# Designing a minibinder against a flavin-nucleotide-binding protein

The target is a flavin-nucleotide-binding protein from Gammaproteobacteria.

Target sequence: MTAELSKTQRSTMSRHPERATYERDIAFSILDEGLVAHVGLTTPDGVVVLPMTYARIADKLYLHGAVASRWLASFDEGSDVSVCVTLLDGLVLARSAFSHSMNYRSVVAFGTATTVRDDEEKQKAFKAFLEHMLPGRWDDSRQPNRKEVAATTVLSLRIDEASVKVRSGPPKDTAGDYALTHWAGVIPLSLTSGEPLPDPAMAAPPAVPAYAKDYSRT

Starting binder sequence: GLSEADREDIRALRRLFRRLIRAVLAADAEELARANDRIEARLRRLGRRKGLDPKAIFRALWSARPETADEVLGPEAYEAFQQGADEDDR

The two are predicted to dock like this:
Amino acid sequence: MTAELSKTQRSTMSRHPERATYERDIAFSILDEGLVAHVGLTTPDGVVVLPMTYARIADKLYLHGAVASRWLASFDEGSDVSVCVTLLDGLVLARSAFSHSMNYRSVVAFGTATTVRDDEEKQKAFKAFLEHMLPGRWDDSRQPNRKEVAATTVLSLRIDEASVKVRSGPPKDTAGDYALTHWAGVIPLSLTSGEPLPDPAMAAPPAVPAYAKDYSRT
Amino acid sequence: GLSEADREDIRALRRLFRRLIRAVLAADAEELARANDRIEARLRRLGRRKGLDPKAIFRALWSARPETADEVLGPEAYEAFQQGADEDDR
Repeated sequence: MTAELSKTQRSTMSRHPERATYERDIAFSILDEGLVAHVGLTTPDGVVVLPMTYARIADKLYLHGAVASRWLASFDEGSDVSVCVTLLDGLVLARSAFSHSMNYRSVVAFGTATTVRDDEEKQKAFKAFLEHMLPGRWDDSRQPNRKEVAATTVLSLRIDEASVKVRSGPPKDTAGDYALTHWAGVIPLSLTSGEPLPDPAMAAPPAVPAYAKDYSRT
Repeated sequence: GLSEADREDIRALRRLFRRLIRAVLAADAEELARANDRIEARLRRLGRRKGLDPKAIFRALWSARPETADEVLGPEAYEAFQQGADEDDR
């Protein structure tokens, strides 16, 4: 596995190339922090974008959709996909309306999604989905049985034809606009977790596990 | 060419693809399963008649490309597929 992602015509950033990188480690850190992938598909009814859960193991991205039996199985016949994961880090308020922006980190990957057929690989993906969402949860839950594994379609995508786009820092205004007195700056954004809420179906809930109580994506 | 039975299966597959996509977008697991079962039945029946792998038929029609559909299924397959699109509003 090389240190860089593959640059192709569609993975190369032409607008704001200073925001682009092809470093695998940066792409992996963004993918490991995010929770939802937006997966683009071509269908006879046009382009569809589906939110999917995902997890990364090495250079593979595993994808799972909530209502995904035989529909997702059709992807393994050579369906091309695009996958986008985006983290929003801030609102960037410039002095001029034109110069407003956002701070963000995003990965866009392209390739052919294939169905995972190997049972051992499928089990690793199941664990990865759960541990990606909440480290420590796999060993503290009932693991899937054979029927549950069979009912679930897992897709894999090689992380290679892809790019990373990052913006950080303050607004950039046209030089003359810096004399204006409109407030300018950054409103930082972060994903935070609230107080865990026990399932009301539990008559006597145990203490909230430490990994849930202390949960953070940042 | 294509028999009338072939054309009917191709038109039905176009309608069923739309039904499937709508079921996915609505997160309707029961409708998804019903659409999948009907798609599979149509693909198997058409495949037996044409001597083709049902998966190859699926790929050819799902691509929605005239040259791909007609190469795999025969002349006017794409036209029949598009006729099914026109019937989806009923």

All structures and binding effects described here are predicted by computation, not measured in a laboratory.

## Binder helices 1 and 2

Trial 1 makes I21T + V24M in helix 1 of the starting binder, and computed binding goes up. I21 lay against target T43, D45 and W71, while the smaller threonine keeps only T43. Methionine at 24 retains target L50 and trades W71 for A66, V67 and L72. The binder shifts, bringing its L25 onto target V48. A long, flexible side chain plausibly suits this hydrophobic patch, though neither substitution is tested alone. Both are carried forward as the running best.

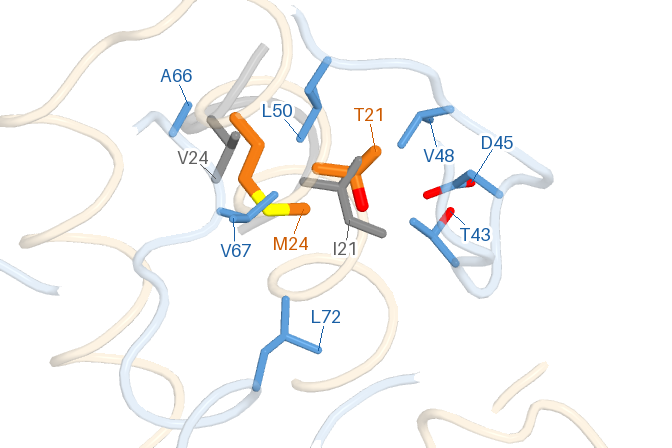
V24M and I21T, with old side chains gray, new ones orange and target residues, including T43, L50, V67 and L72, blue. Dashes in these pictures mark polar contacts in a single prediction; the text follows the consensus of the predictions, so the two can differ.

Trial 2 puts L32Q + N36F + I39M + L43I into helix 2, and computed binding goes down. Q32 meets target V67, and F36 exchanges a hydrogen bond to target S69 for contact with S74. Binder positions 39 and 43 both leave target W71 for F75, while binder M24 loses target A66 and V67. The new packing may not repay what is lost, but the substitutions cannot be judged separately. None is kept.

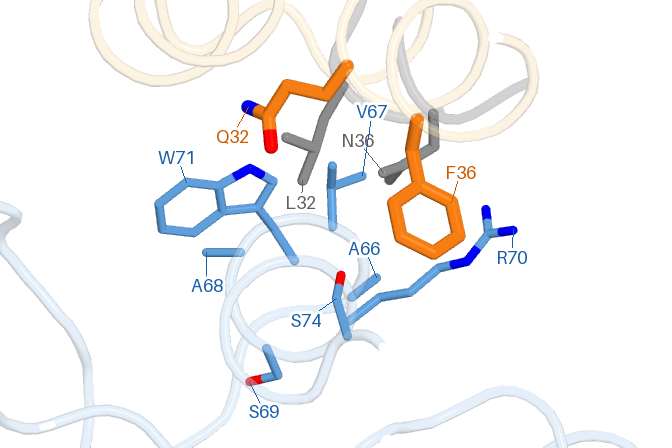
N36F and L32Q beside target V67, S69, R70 and S74.

## The binder's aromatic side chains and the target's P44 loop

With E40D + W62Y, trial 3 sends computed binding sharply down. In helix 2, E40 formed a salt bridge with target R70 and leaned on W71; the shorter aspartate holds neither. In helix 3, tyrosine at 62 still meets target T43 and P44, but loses L72 and the hydrogen bond to the T42 backbone. The binder also shifts. Preserving charge or aromatic character seems insufficient when reach and shape change.

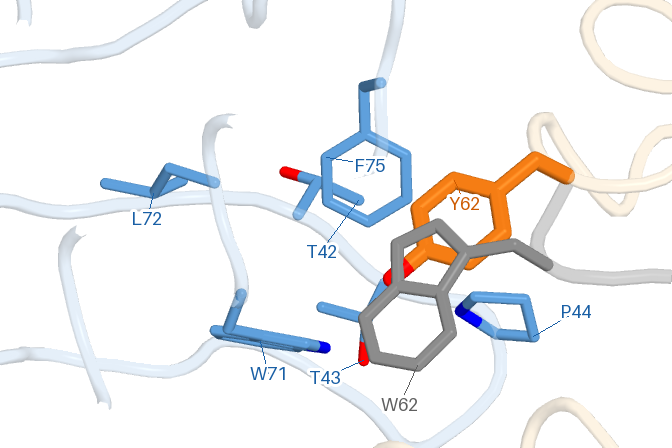
W62Y near target T42, T43, P44 and L72.

Trial 4 tries F17W + F58L, and computed binding falls a long way. F17, in helix 1, only grazed target P44 and D45, whereas F58, in helix 3, rested against target W71, L72 and F75. The variant cannot be placed reliably on the target, so its contacts are unknown. Added bulk at 17 or a shorter, branched side chain at 58 could be responsible.

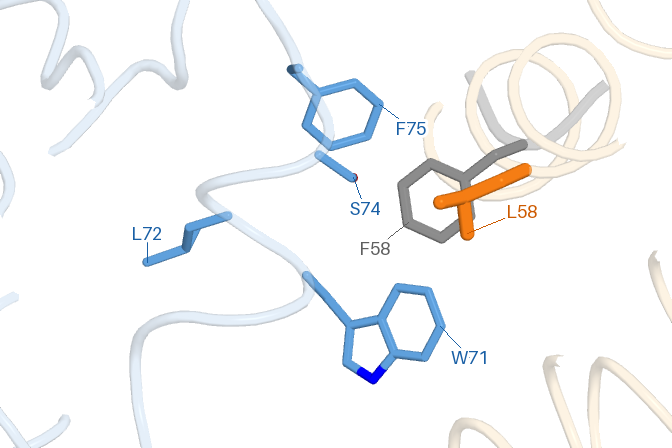
F58L with target W71, L72, S74 and F75.

In trial 5, F17M + R18K leaves computed binding essentially unchanged. M17 settles against target P44, and K18 stays beside target D45 but loses arginine's salt bridge. Nearby in helix 1, R14 gains a hydrogen bond to the target's P44 backbone. Gains and losses may cancel, and the trial 1 design remains the running best.

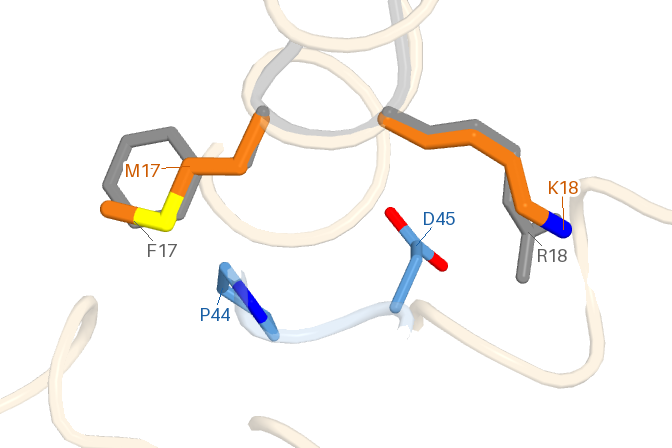
F17M and R18K next to target P44 and D45.

Trial 6 introduces A27V + F81R, which lowers computed binding. Valine, in the loop after helix 1, reaches target V67. In helix 5, however, arginine scarcely meets target P44, where F81 had rested, and binder A64 loses that proline too. Aromatic rings often sit well against proline, so replacing one with a charged side chain may outweigh the gain at 27.

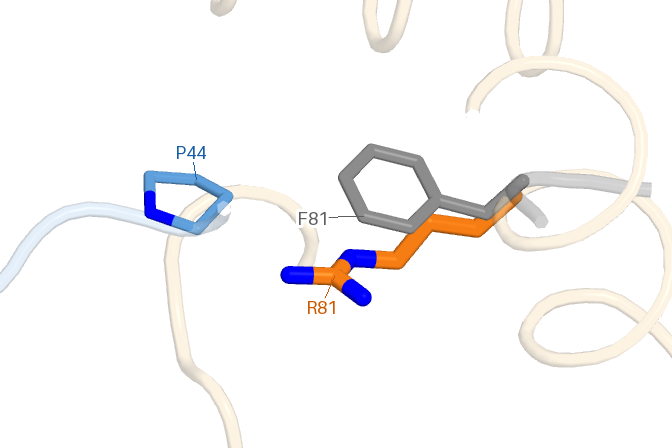
F81R beside target P44.

## Binder contacts along target T42 to L50

For trial 7, the substitutions are L20N + T21H + L25W + P54K, and computed binding drops steeply. In helix 1, L20 had touched target S69, T21 target T43, and L25 target V48 and L50; P54, in helix 3, had met target W71. No dependable arrangement emerges for the variant. Larger rings at 21 and 25 could crowd the interface, but there are no new contacts to confirm this.

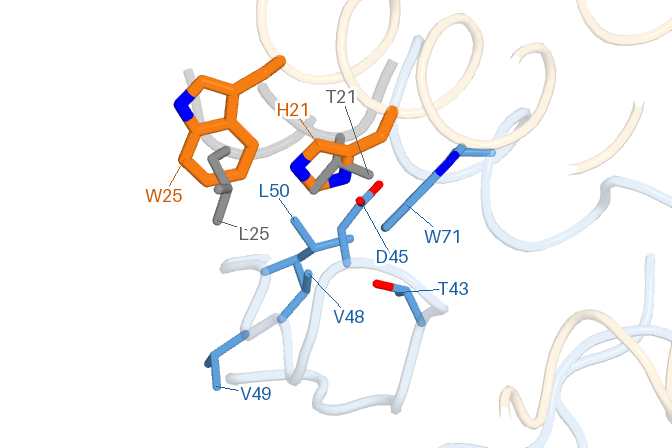
T21H and L25W among target T43, V48, L50 and W71.

Trial 8, R14I + W62S, brings a large fall in computed binding. Isoleucine cannot reproduce the salt bridge from binder R14 to target D45. Serine is too small to cover target T43, P44 and L72 as the tryptophan did. Either loss could matter, although the variant's placement is too uncertain to show what remains.

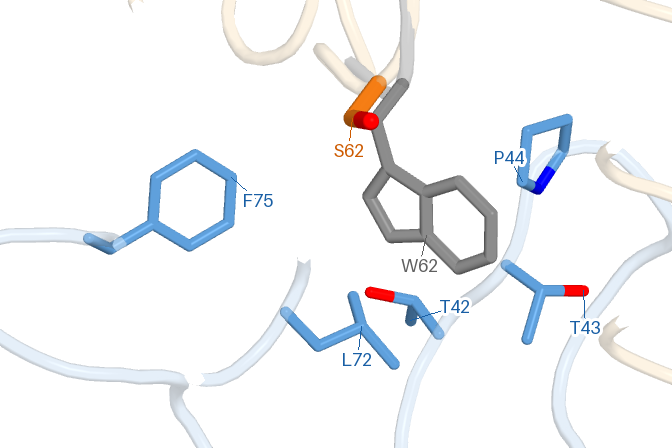
W62S, with the variant laid onto the earlier design's pose, near target T42, T43, P44 and L72.

Trial 9 pairs L20Q + A64Y, and computed binding goes down substantially. Glutamine leaves target S69 to touch W71 and hydrogen-bond with S74, while tyrosine, in a binder loop, keeps alanine's contact with target P44. The binder moves, separating its T21, M24 and L25 from target T43, A66 and V48, respectively. A new hydrogen bond may be poor compensation for disturbed packing along helix 1.

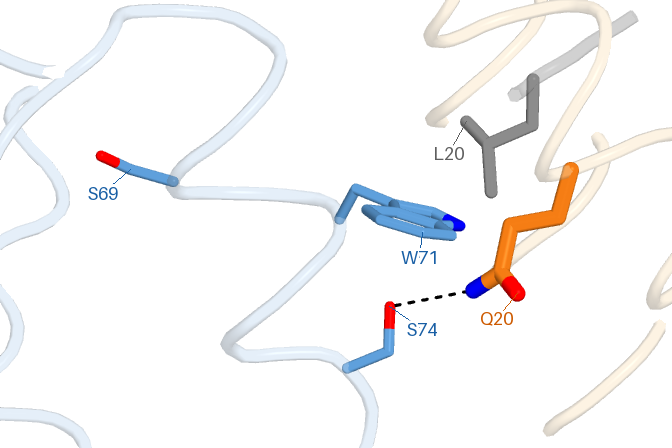
L20Q with target S69, W71 and S74.

Trial 10 combines L25Y + D37E + I39Y + E40N, leaving computed binding far below the running best. Y25 loses target L50 and only brushes V48. In helix 2, Y39 gives up target W71, and neither E37 nor N40 keeps its predecessor's salt bridge to target R70. The binder shifts as hydrophobic and charged contacts disappear together, so no single cause can be assigned.

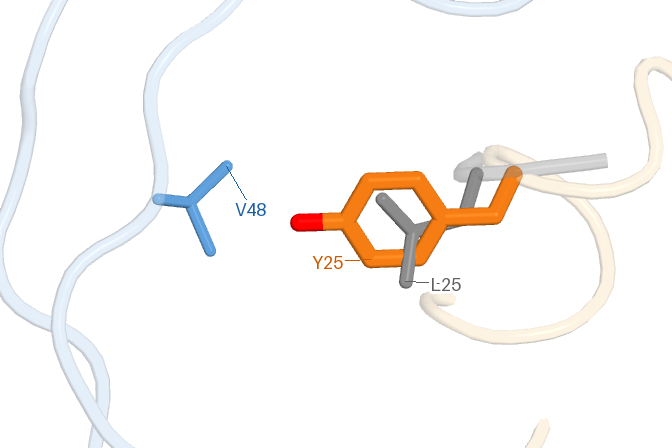
L25Y beside target V48, with the old binder laid onto the new pose.

## Binder helix 3 and the target's R70 to S79 stretch

In trial 11, R59W + W62Y takes computed binding down. W59 leaves target F75 for L72, G78 and S79, and binder F58 loses target F75 as well. Y62 keeps target T43, P44 and L72 but, as in trial 3, lacks the hydrogen bond to the T42 backbone. The repeated loss suggests that tyrosine cannot position a donor where tryptophan does.

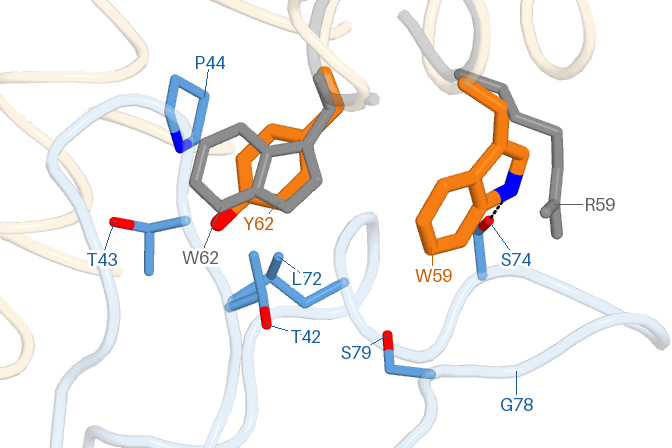
W62Y and R59W with target T42, P44, L72, G78 and S79.

Trial 12 makes E40H + K55L, and computed binding declines. Histidine finds no lasting partner in place of target R70 and W71. Leucine, in helix 3, touches target E77 but gives up lysine's salt bridge to D76. The binder shifts, and the loss of complementary charges is a reasonable explanation for the decline. The running best still dates from trial 1.

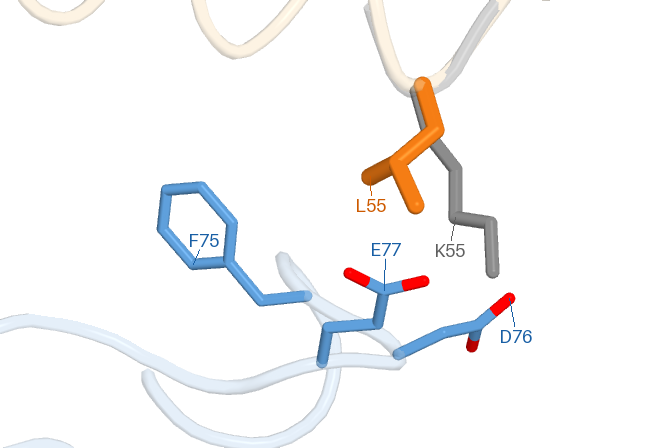
K55L near target F75, D76 and E77, with the old binder laid onto the new pose.

Trial 13 tries N36Q + F58M, and computed binding rises. Glutamine, in helix 2, gives up the hydrogen bond to target S69 and reaches W71. Methionine keeps target W71 and F75 while exchanging L72 for S74. As the binder resettles, its F17 and L20 also meet target W71, and its M24 moves from target L50, A66 and V67 to A68. Flexible side chains may help the binder gather around the target's tryptophan, though the credit belongs to the pair. Both enter the running best.

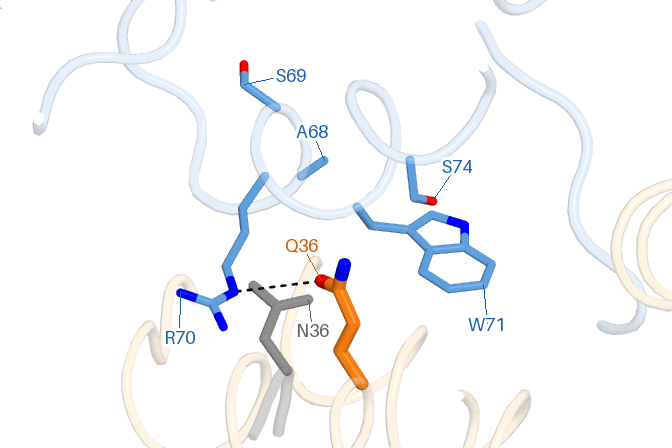
N36Q beside target S69, R70, W71 and S74.

With L61I + W62I in trial 14, computed binding goes down heavily. Binder L61 only skimmed target P44, but W62 spanned target T43, P44, W71 and F75. The variant has no trustworthy modelled position. Losing the broad indole ring is the likelier cause, consistent with the other replacements at 62, though each comes with another substitution.

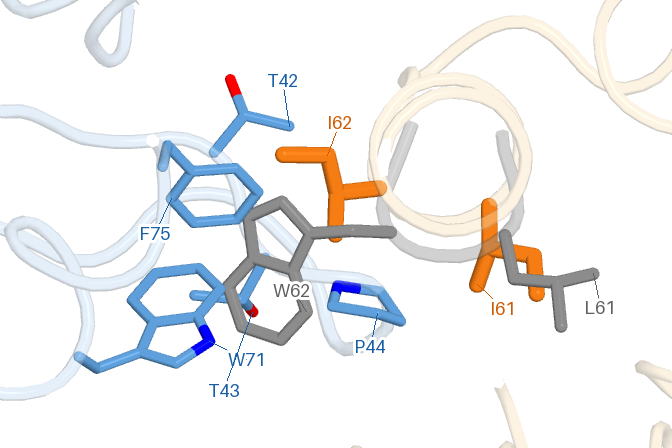
W62I and L61I with target T43, P44, W71 and F75.

## Binder loops and the contacts near target R70

Trial 15 introduces D28N + L32A + A33R + A69I, and computed binding goes up. Loop position 28 remains in glancing contact with target V67. In helix 2, A32 withdraws from target R70 and keeps little of V67, while R33 puts a positive charge near the target's positive R70. Position 69, in helix 4, has no steady target contact before or after. These contacts do not explain the gain, which might arise within the binder itself. All four substitutions are carried forward.

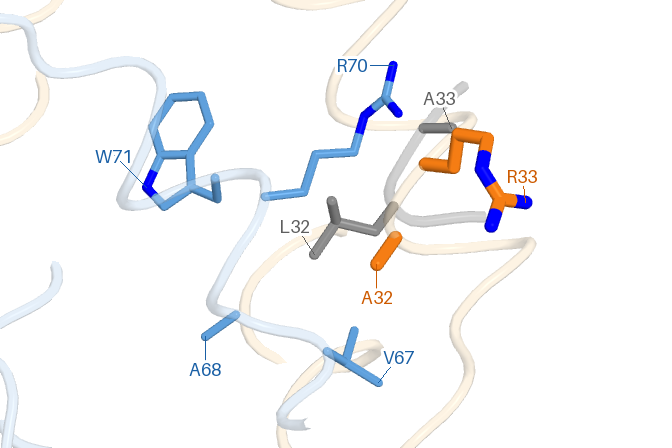
L32A and A33R near target V67, A68, R70 and W71.

Trial 16 applies R18K + L25I + R33V + A64P, and computed binding falls sharply. Binder K18, I25 and P64 retain target D45, V48 and P44, respectively, and V33 rests against target R70 without the repelling charge. Nothing in these contacts accounts for the fall. Proline may constrain its loop, or beta-branched isoleucine and valine may suit their helices poorly. The substitutions are discarded.

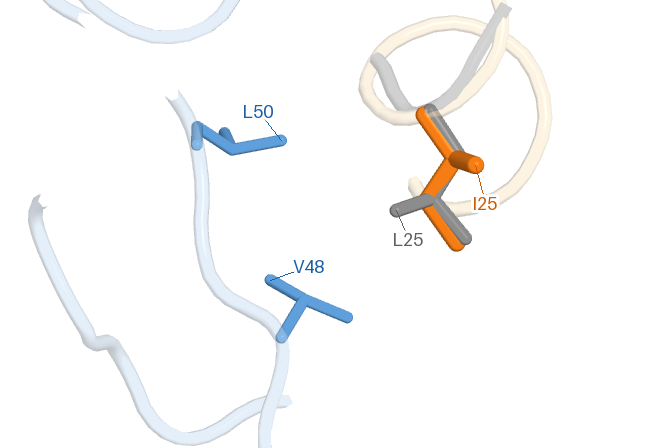
L25I beside target V48 and L50.

## The whole interface

The overall best is the trial 15 design, carrying I21T + V24M + D28N + L32A + A33R + N36Q + F58M + A69I. Its computed binding is far above that of the start, and its interface is predicted with confidence.

Final binder sequence: GLSEADREDIRALRRLFRRLTRAMLAANAEEARRAQDRIEARLRRLGRRKGLDPKAIMRALWSARPETIDEVLGPEAYEAFQQGADEDDR

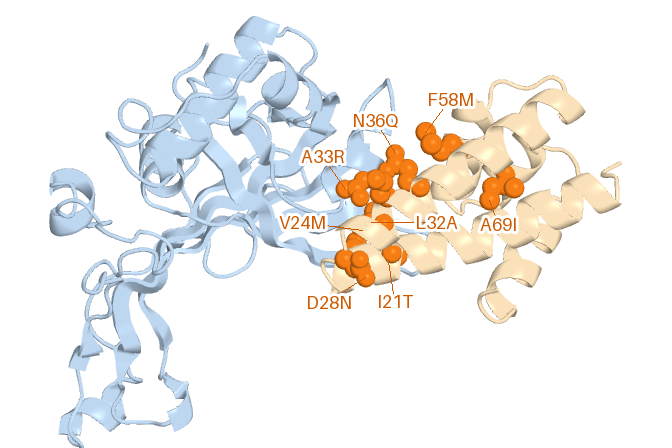
The final complex, with the target pale blue, the binder pale orange and side chains that differ from the start as orange spheres.

The predictions favor a binder that surrounds target W71 with mostly hydrophobic side chains. Binder F17, L20, M24, I39, M58 and W62 do this, joined by Q36, which in the final model also hydrogen-bonds to that residue's backbone. Flexible methionines suit positions 24 and 58, with a small threonine at 21 against target T43 and leucine at 25 against target V48.

At the target's T42 to D45 stretch, they favor tryptophan at binder position 62, which bonds to the target's T42 backbone while reaching from P44 to F75. Binder A64 and F81 add nonpolar contact with target P44. Positive side chains at binder positions 14 and 55 complement target D45 and D76.

The predictions argue against replacing binder W62, placing large rings at 25, making 20 polar or putting a charge at 81. Every trial replacing binder E40 also fares worse, although that residue is not among the final contacts. Because all the substitutions come in groups, these preferences remain inferences about individual positions.